Interviewer: The target is a metallo-beta-lactamase domain-containing protein from Anaerocolumna sedimenticola.

Target sequence: MEPIWEGDIINLGSYRFEVILLPGHTPGSIALLEREKHFLIGGDSIQTGKIYMFGNGRNFEAFRASMKKLQGMLKDFDTVYASHDALSVPADTVNQLYIGAGRVMEKKVIGKPGELSFDKNVKSYETDGVAFYAY

Starting minibinder: MSPELRRQIALARRIYERHAAAFDRASVSFVELPGDEPGVILIIGLEGSPESARAYVFSLLSGDPRLESPEAADRAAREVIEAVRRS

The two are predicted to dock like this:
């Protein structure tokens, strides 16, 4: 299989997706933008449920920079399709993730017990309608 | 979309998610296509250093034989995993 990169185009039937690299949740995280149909496939990076930001490969600074990058594209999509929690979220979720990640990084959010049986050191940080699991 | 197609897509999701553990050092997203043309996208992001990080996309429209049965979806999922691992 060939890897994909920033600006690559994926044509699939009536869809035309532009690849956008969004490192932060993982170094290899991406989104797929359908400009004509005005939606983004956000993978695991854009959701209102808890985003795993603990362990190797997670980077809040990169994540916040990736959300800032998407903020520059908000006229190009109305809806983000995520893989795990909601079928879709509004594009404004990008703004909430940018602000929320910043507040977590600045220690302006009090962490609650994460309630993850496999790692009891993880906390839940909930702010601005979004949430992160982190140490 | 037809009820049969909905069942096929739901089954494919469960099969690919069951194989997600084979990507212990990767992030895997399974996404249904939201438009009038049904299908699925699988996004595989390999964890690693920023210099070595890679992403792969595997996508199928409805009607693809790899979505038509549990056995075909299971074989396709294993083939995708192996192809990414060889990359």

Designer: All the structures and effects here are computational predictions, judged at the binding interface, rather than measurements.

Interviewer: What happens with L33Q, E37Q and Y56I in the binder?

Designer: Predicted binding is much weaker. Originally, binder L33 rests against target Y15 and F17, binder E37 hydrogen-bonds to target S14 and Y15, and binder Y56 covers target M1 through P3. The candidate has no reliable placement, so the responsible substitution is unclear.

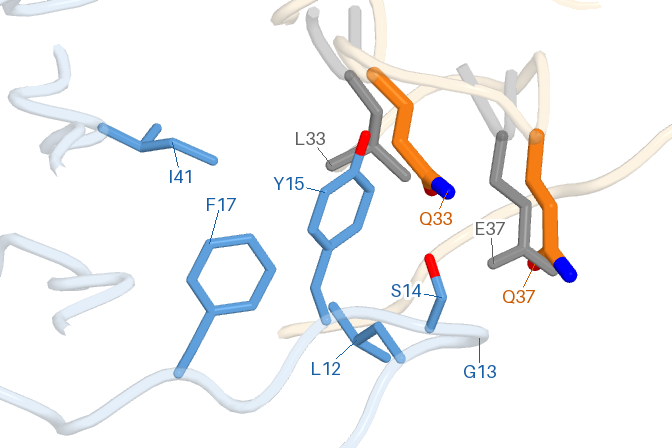
E37Q and L33Q near target S14, Y15 and F17, with old side chains gray, new ones orange and target residues blue. The close-ups each come from a single predicted structure, whose polar contacts are dashed; the description keeps to bonds found in a majority of the models.

Interviewer: What about I41A in the binder's second strand?

Designer: It is predicted to weaken binding. Isoleucine nestles against target F17, L32 and the target's own I41, while alanine only grazes the last. The smaller side chain probably leaves this hydrophobic patch underfilled.

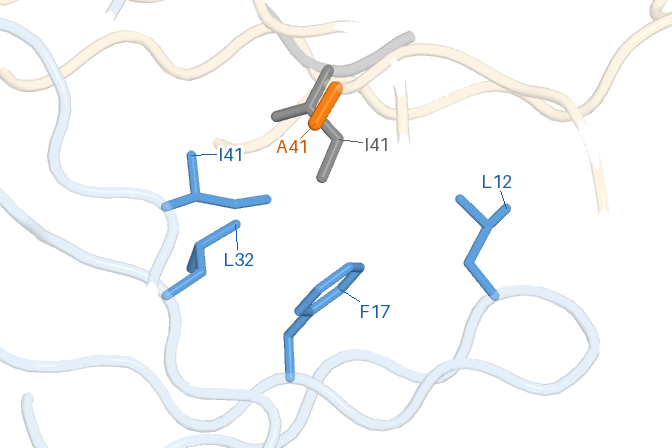
I41A beside target L12, F17, L32 and I41.

Interviewer: And I41L combined with R54L and F58Y?

Designer: This candidate is predicted to bind far more weakly. Beforehand, binder I41 fills that patch, R54 lies against target P3, and binder F58 brushes target M1. Leucine stays hydrophobic, but the new complex is too uncertain to show whether it fits.

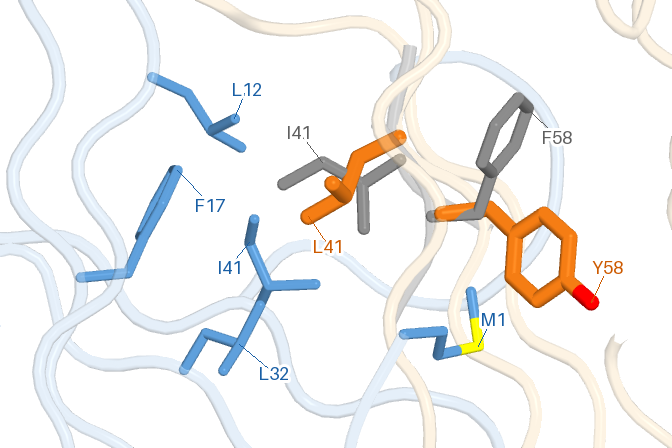
I41L and F58Y with target M1, F17, L32 and I41.

Interviewer: How do P34I, E47A and Y56H fare?

Designer: Predicted binding is sharply reduced, with no dependable pose. The original proline meets target F39 and Y81, the glutamate forms a salt bridge with target R58, and the tyrosine covers the target's N-terminus. Any of these changes could contribute.

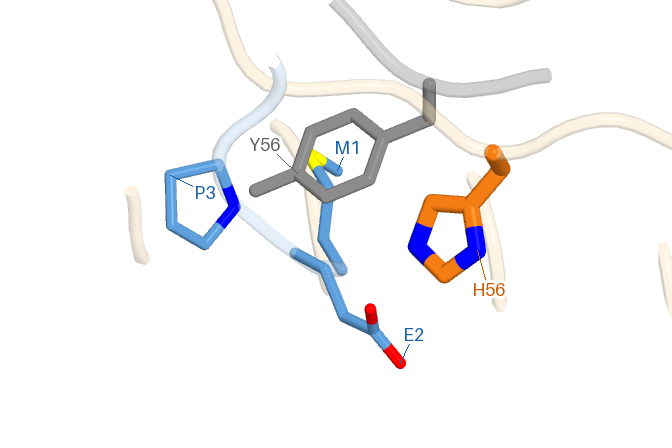
Y56H beside target M1, E2 and P3.

Interviewer: What do E47D, S59G and R78D do?

Designer: Predicted binding is much stronger, and this candidate becomes the template for further substitutions. Binder position 47, in a loop, trades its salt bridge to target R58 for a glancing contact with target T26. Glycine at strand position 59 keeps little of serine's contact with target L12, and helix position 78 has no steady contact either way.

Elsewhere, binder R13 gains a salt bridge to target D85 and binder I41 reaches target L12, although binder E32 also nears the like-charged D85. The gain may come from the binder settling differently, but no single substitution can take credit.

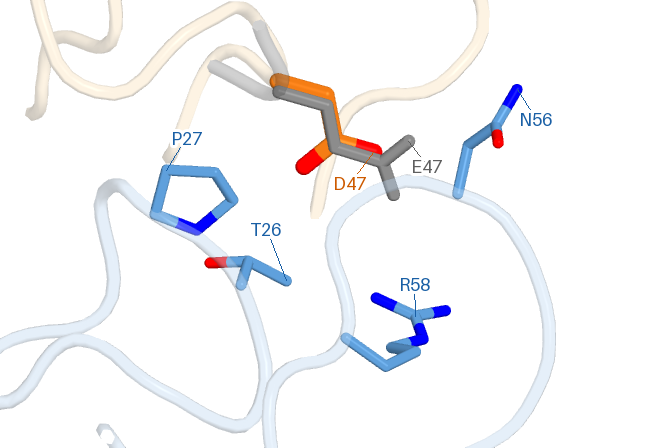
E47D near target T26, P27, N56 and R58.

Interviewer: What does G35Y do to that template?

Designer: It is predicted to weaken binding greatly. The loop glycine's backbone hydrogen bond to target Y15 disappears, and the tyrosine leans on target K37 instead. Glycine may permit a loop shape that a bulky residue cannot adopt.

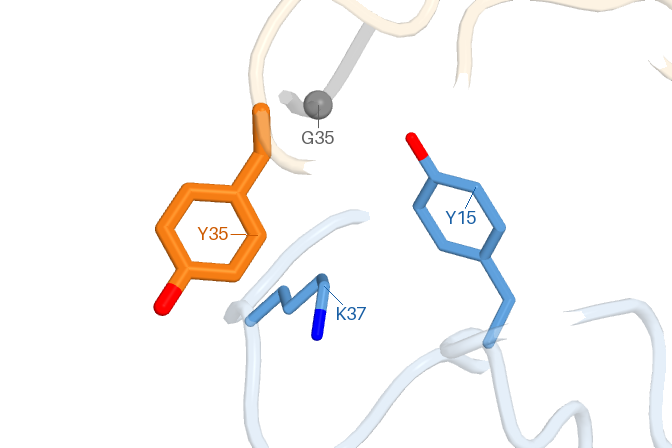
G35Y with target Y15 and K37.

Interviewer: And V84Y, in the binder's second helix?

Designer: Predicted binding is far weaker. Valine grazes target M1, whereas tyrosine finds no steady partner. Binder A55 loses its backbone hydrogen bond to target I4, and binder R13 its salt bridge, suggesting that the large ring shifts the interface.

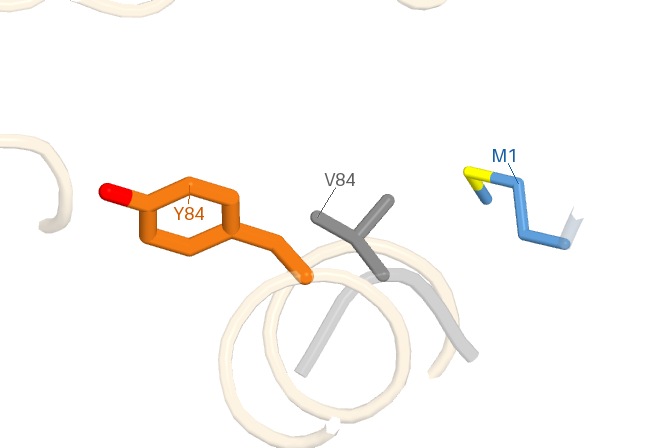
V84Y near target M1.

Interviewer: What comes of L33K?

Designer: The candidate is predicted to bind much more weakly. Lysine keeps the contact with target Y15 but exchanges target F17 for F39. Binder G35's hydrogen bond and binder R13's salt bridge both go. This aromatic surface probably suits leucine better than a flexible, charged side chain.

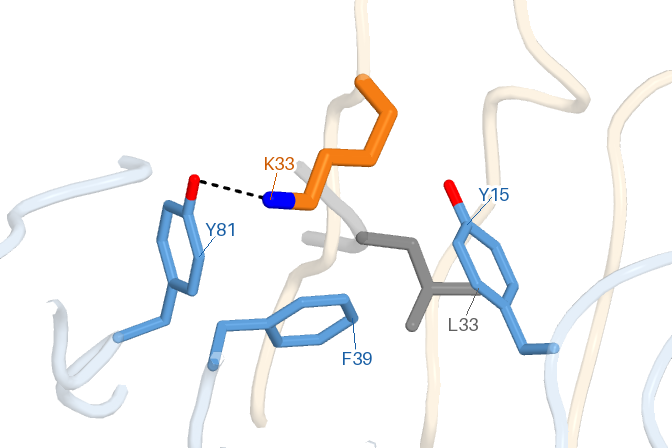
L33K near target Y15, F39 and Y81, with the old binder laid onto the new pose.

Interviewer: How about Y16L, E32N and V57M?

Designer: Together they leave predicted binding greatly reduced. Binder position 16 has no steady contact before or after. Asparagine removes the like-charge pairing with target D85, but also the packing there. Methionine keeps target I10 and L32 while swapping target I4 for F17, and binder G35 loses its hydrogen bond. Those losses may outweigh any relief from repulsion.

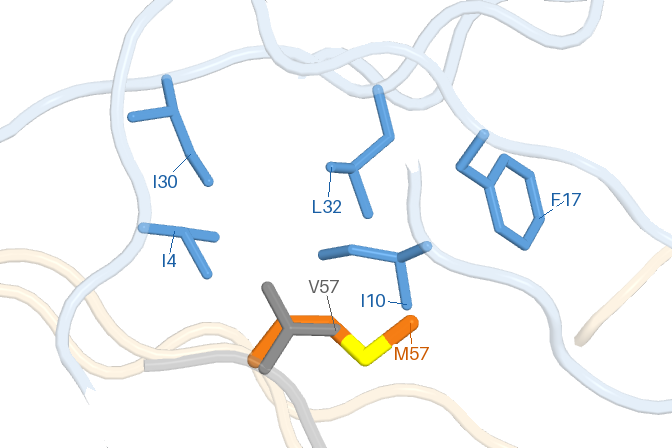
V57M among target I4, I10, F17, I30 and L32.

Interviewer: What about L42I, in the second strand?

Designer: It is predicted to strengthen binding, and it joins the template. Neither side chain contacts the target steadily, so the contacts do not explain the gain. Isoleucine generally favors strands and might steady the neighboring binder residues I41 and I43.

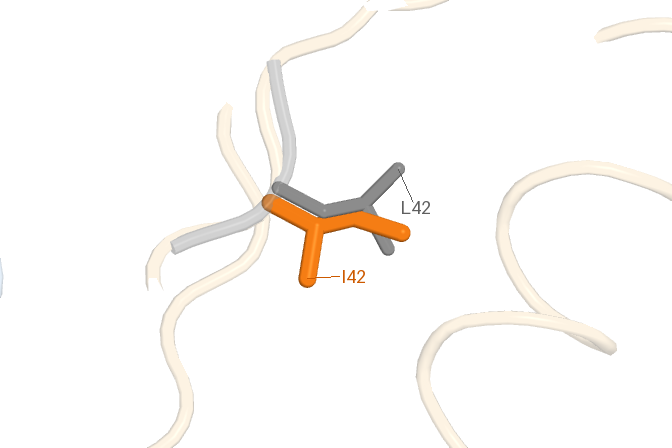
L42I, with no target residue close enough to draw.

Interviewer: What follows from Y16F, F30M and I43V?

Designer: Predicted binding is much weaker. Binder position 16 still lacks a steady partner, and position 30 only skims the target either way. Valine at 43 keeps target I30 but no longer reaches target L32. Thinner hydrophobic packing may matter, though contacts also rearrange around the target's N-terminus, and the substitutions cannot be separated.

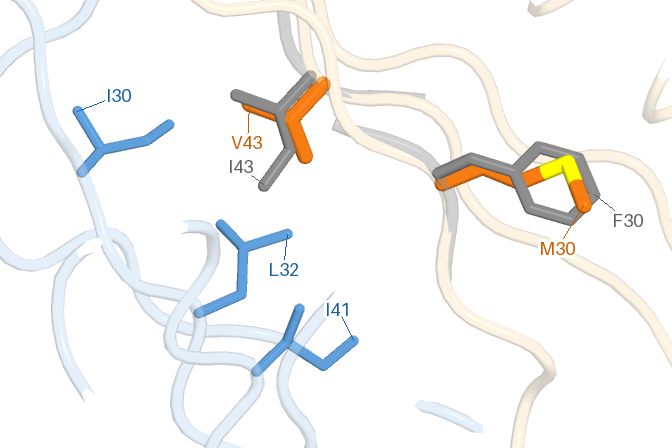
I43V and F30M with target I30, L32 and I41.

Interviewer: And V57F, in the third strand?

Designer: Predicted binding is essentially unchanged, so the template keeps valine. Phenylalanine adds target I4, L12 and F17 to valine's partners, target I10 and L32. However, binder I41 loses some packing and binder R13 its salt bridge, so gains and losses plausibly cancel.

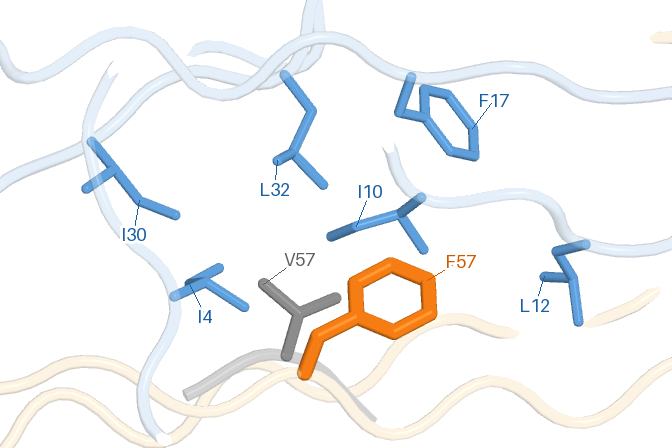
V57F among target I4, I10, L12, F17 and L32.

Interviewer: How does the candidate with V40G, G59D and S87T do?

Designer: It is predicted to bind far more weakly and cannot be placed with confidence. In the template, V40 and G59 lightly touch target L12, and binder S87 grazes target M1. Glycine might loosen the strand, or aspartate might put charge beside a hydrophobic residue, but both are conjecture.

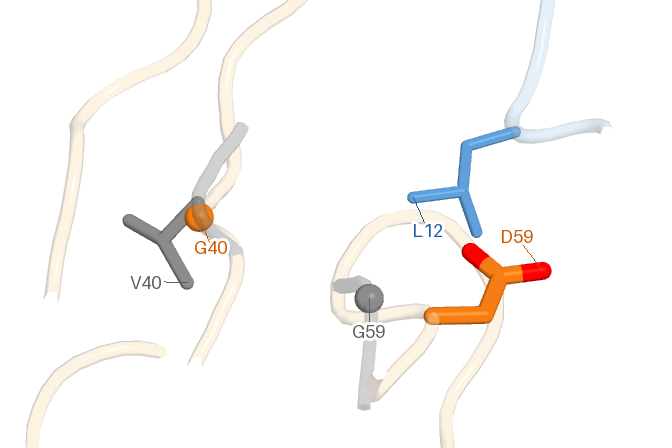
G59D and V40G near target L12.

Interviewer: What is the effect of S27D?

Designer: Predicted binding stays about the same, and serine remains. Its hydrogen bond from the first strand to target D44 gives way to neighboring negative charges. A new contact between binder Y16 and target H84 may compensate.

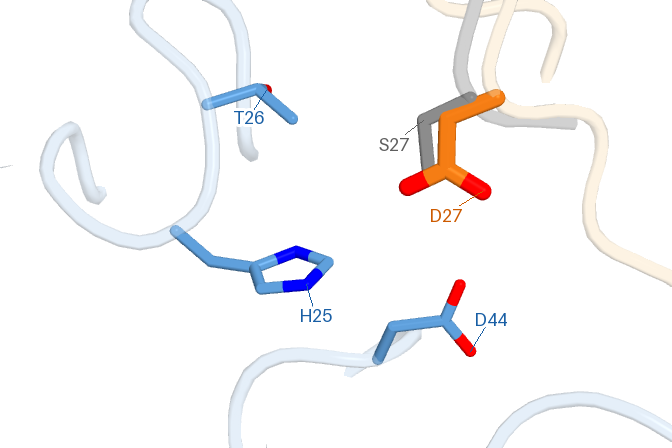
S27D beside target H25, T26 and D44.

Interviewer: And I41G?

Designer: Predicted binding is greatly reduced. Glycine loses isoleucine's packing against target L12, F17 and I41, and binder R13's salt bridge also goes. As with alanine, the patch seems to need more hydrophobic bulk.

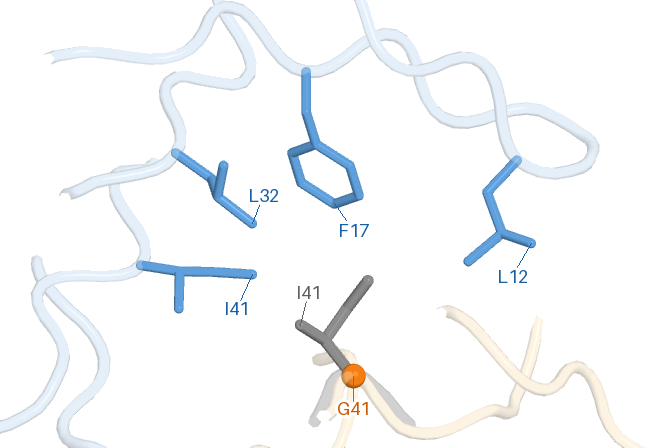
I41G with target L12, F17, L32 and I41.

Interviewer: What about R25L, E37L and V80L?

Designer: They are predicted to weaken binding substantially. Binder position 25 loses a faint contact with target N56, and position 80 now only grazes target M1. Leucine at 37 retains the backbone hydrogen bond to target Y15 but cannot make glutamate's bonds to target S14. That polar loss is a plausible contributor, though it is not isolated.

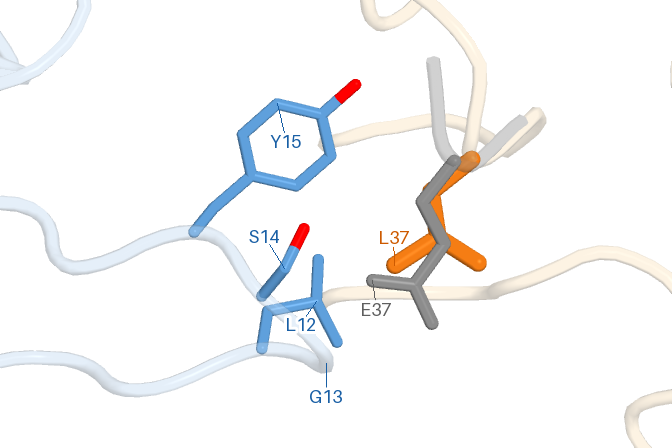
E37L beside target L12, G13, S14 and Y15.

Interviewer: Which design comes out best overall?

Designer: The template carrying L42I, E47D, S59G and R78D. It is predicted to bind much more tightly than the start, with a confidently modelled interface.

Final sequence: MSPELRRQIALARRIYERHAAAFDRASVSFVELPGDEPGVIIIIGLDGSPESARAYVFGLLSGDPRLESPEAADRAADEVIEAVRRS

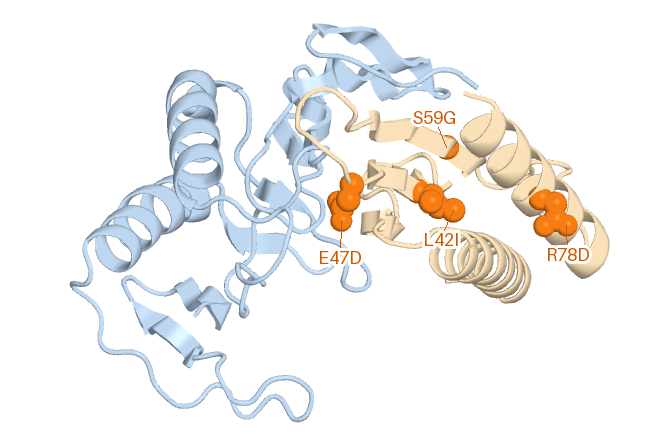
The final complex, with the target pale blue, the binder pale orange and side chains that differ from the start as orange spheres.

Interviewer: What does this target want from a binder?

Designer: The predictions favor hydrophobic strand residues at binder positions 41, 43 and 57, covering target I10, L12, F17, I30, L32 and I41. Isoleucine at 41 has the clearest support, while phenylalanine at 57 offers no net gain over valine. Isoleucine is also preferred at 42, despite lacking direct contact.

In the binder's loop, they favor leucine at 33 against target Y15 and F17, and glycine at 35 for its backbone hydrogen bond. Binder P34 against target F39 and Y81, binder E37 bonding to target S14, and binder Y56 over the target's N-terminus look worth keeping, though that evidence comes from combined substitutions. The best model also pairs binder A55's backbone with target I4, and binder R13 with target D85.

The predictions argue against shrinking binder position 41, placing lysine at 33, or introducing tyrosine at 35 or 84.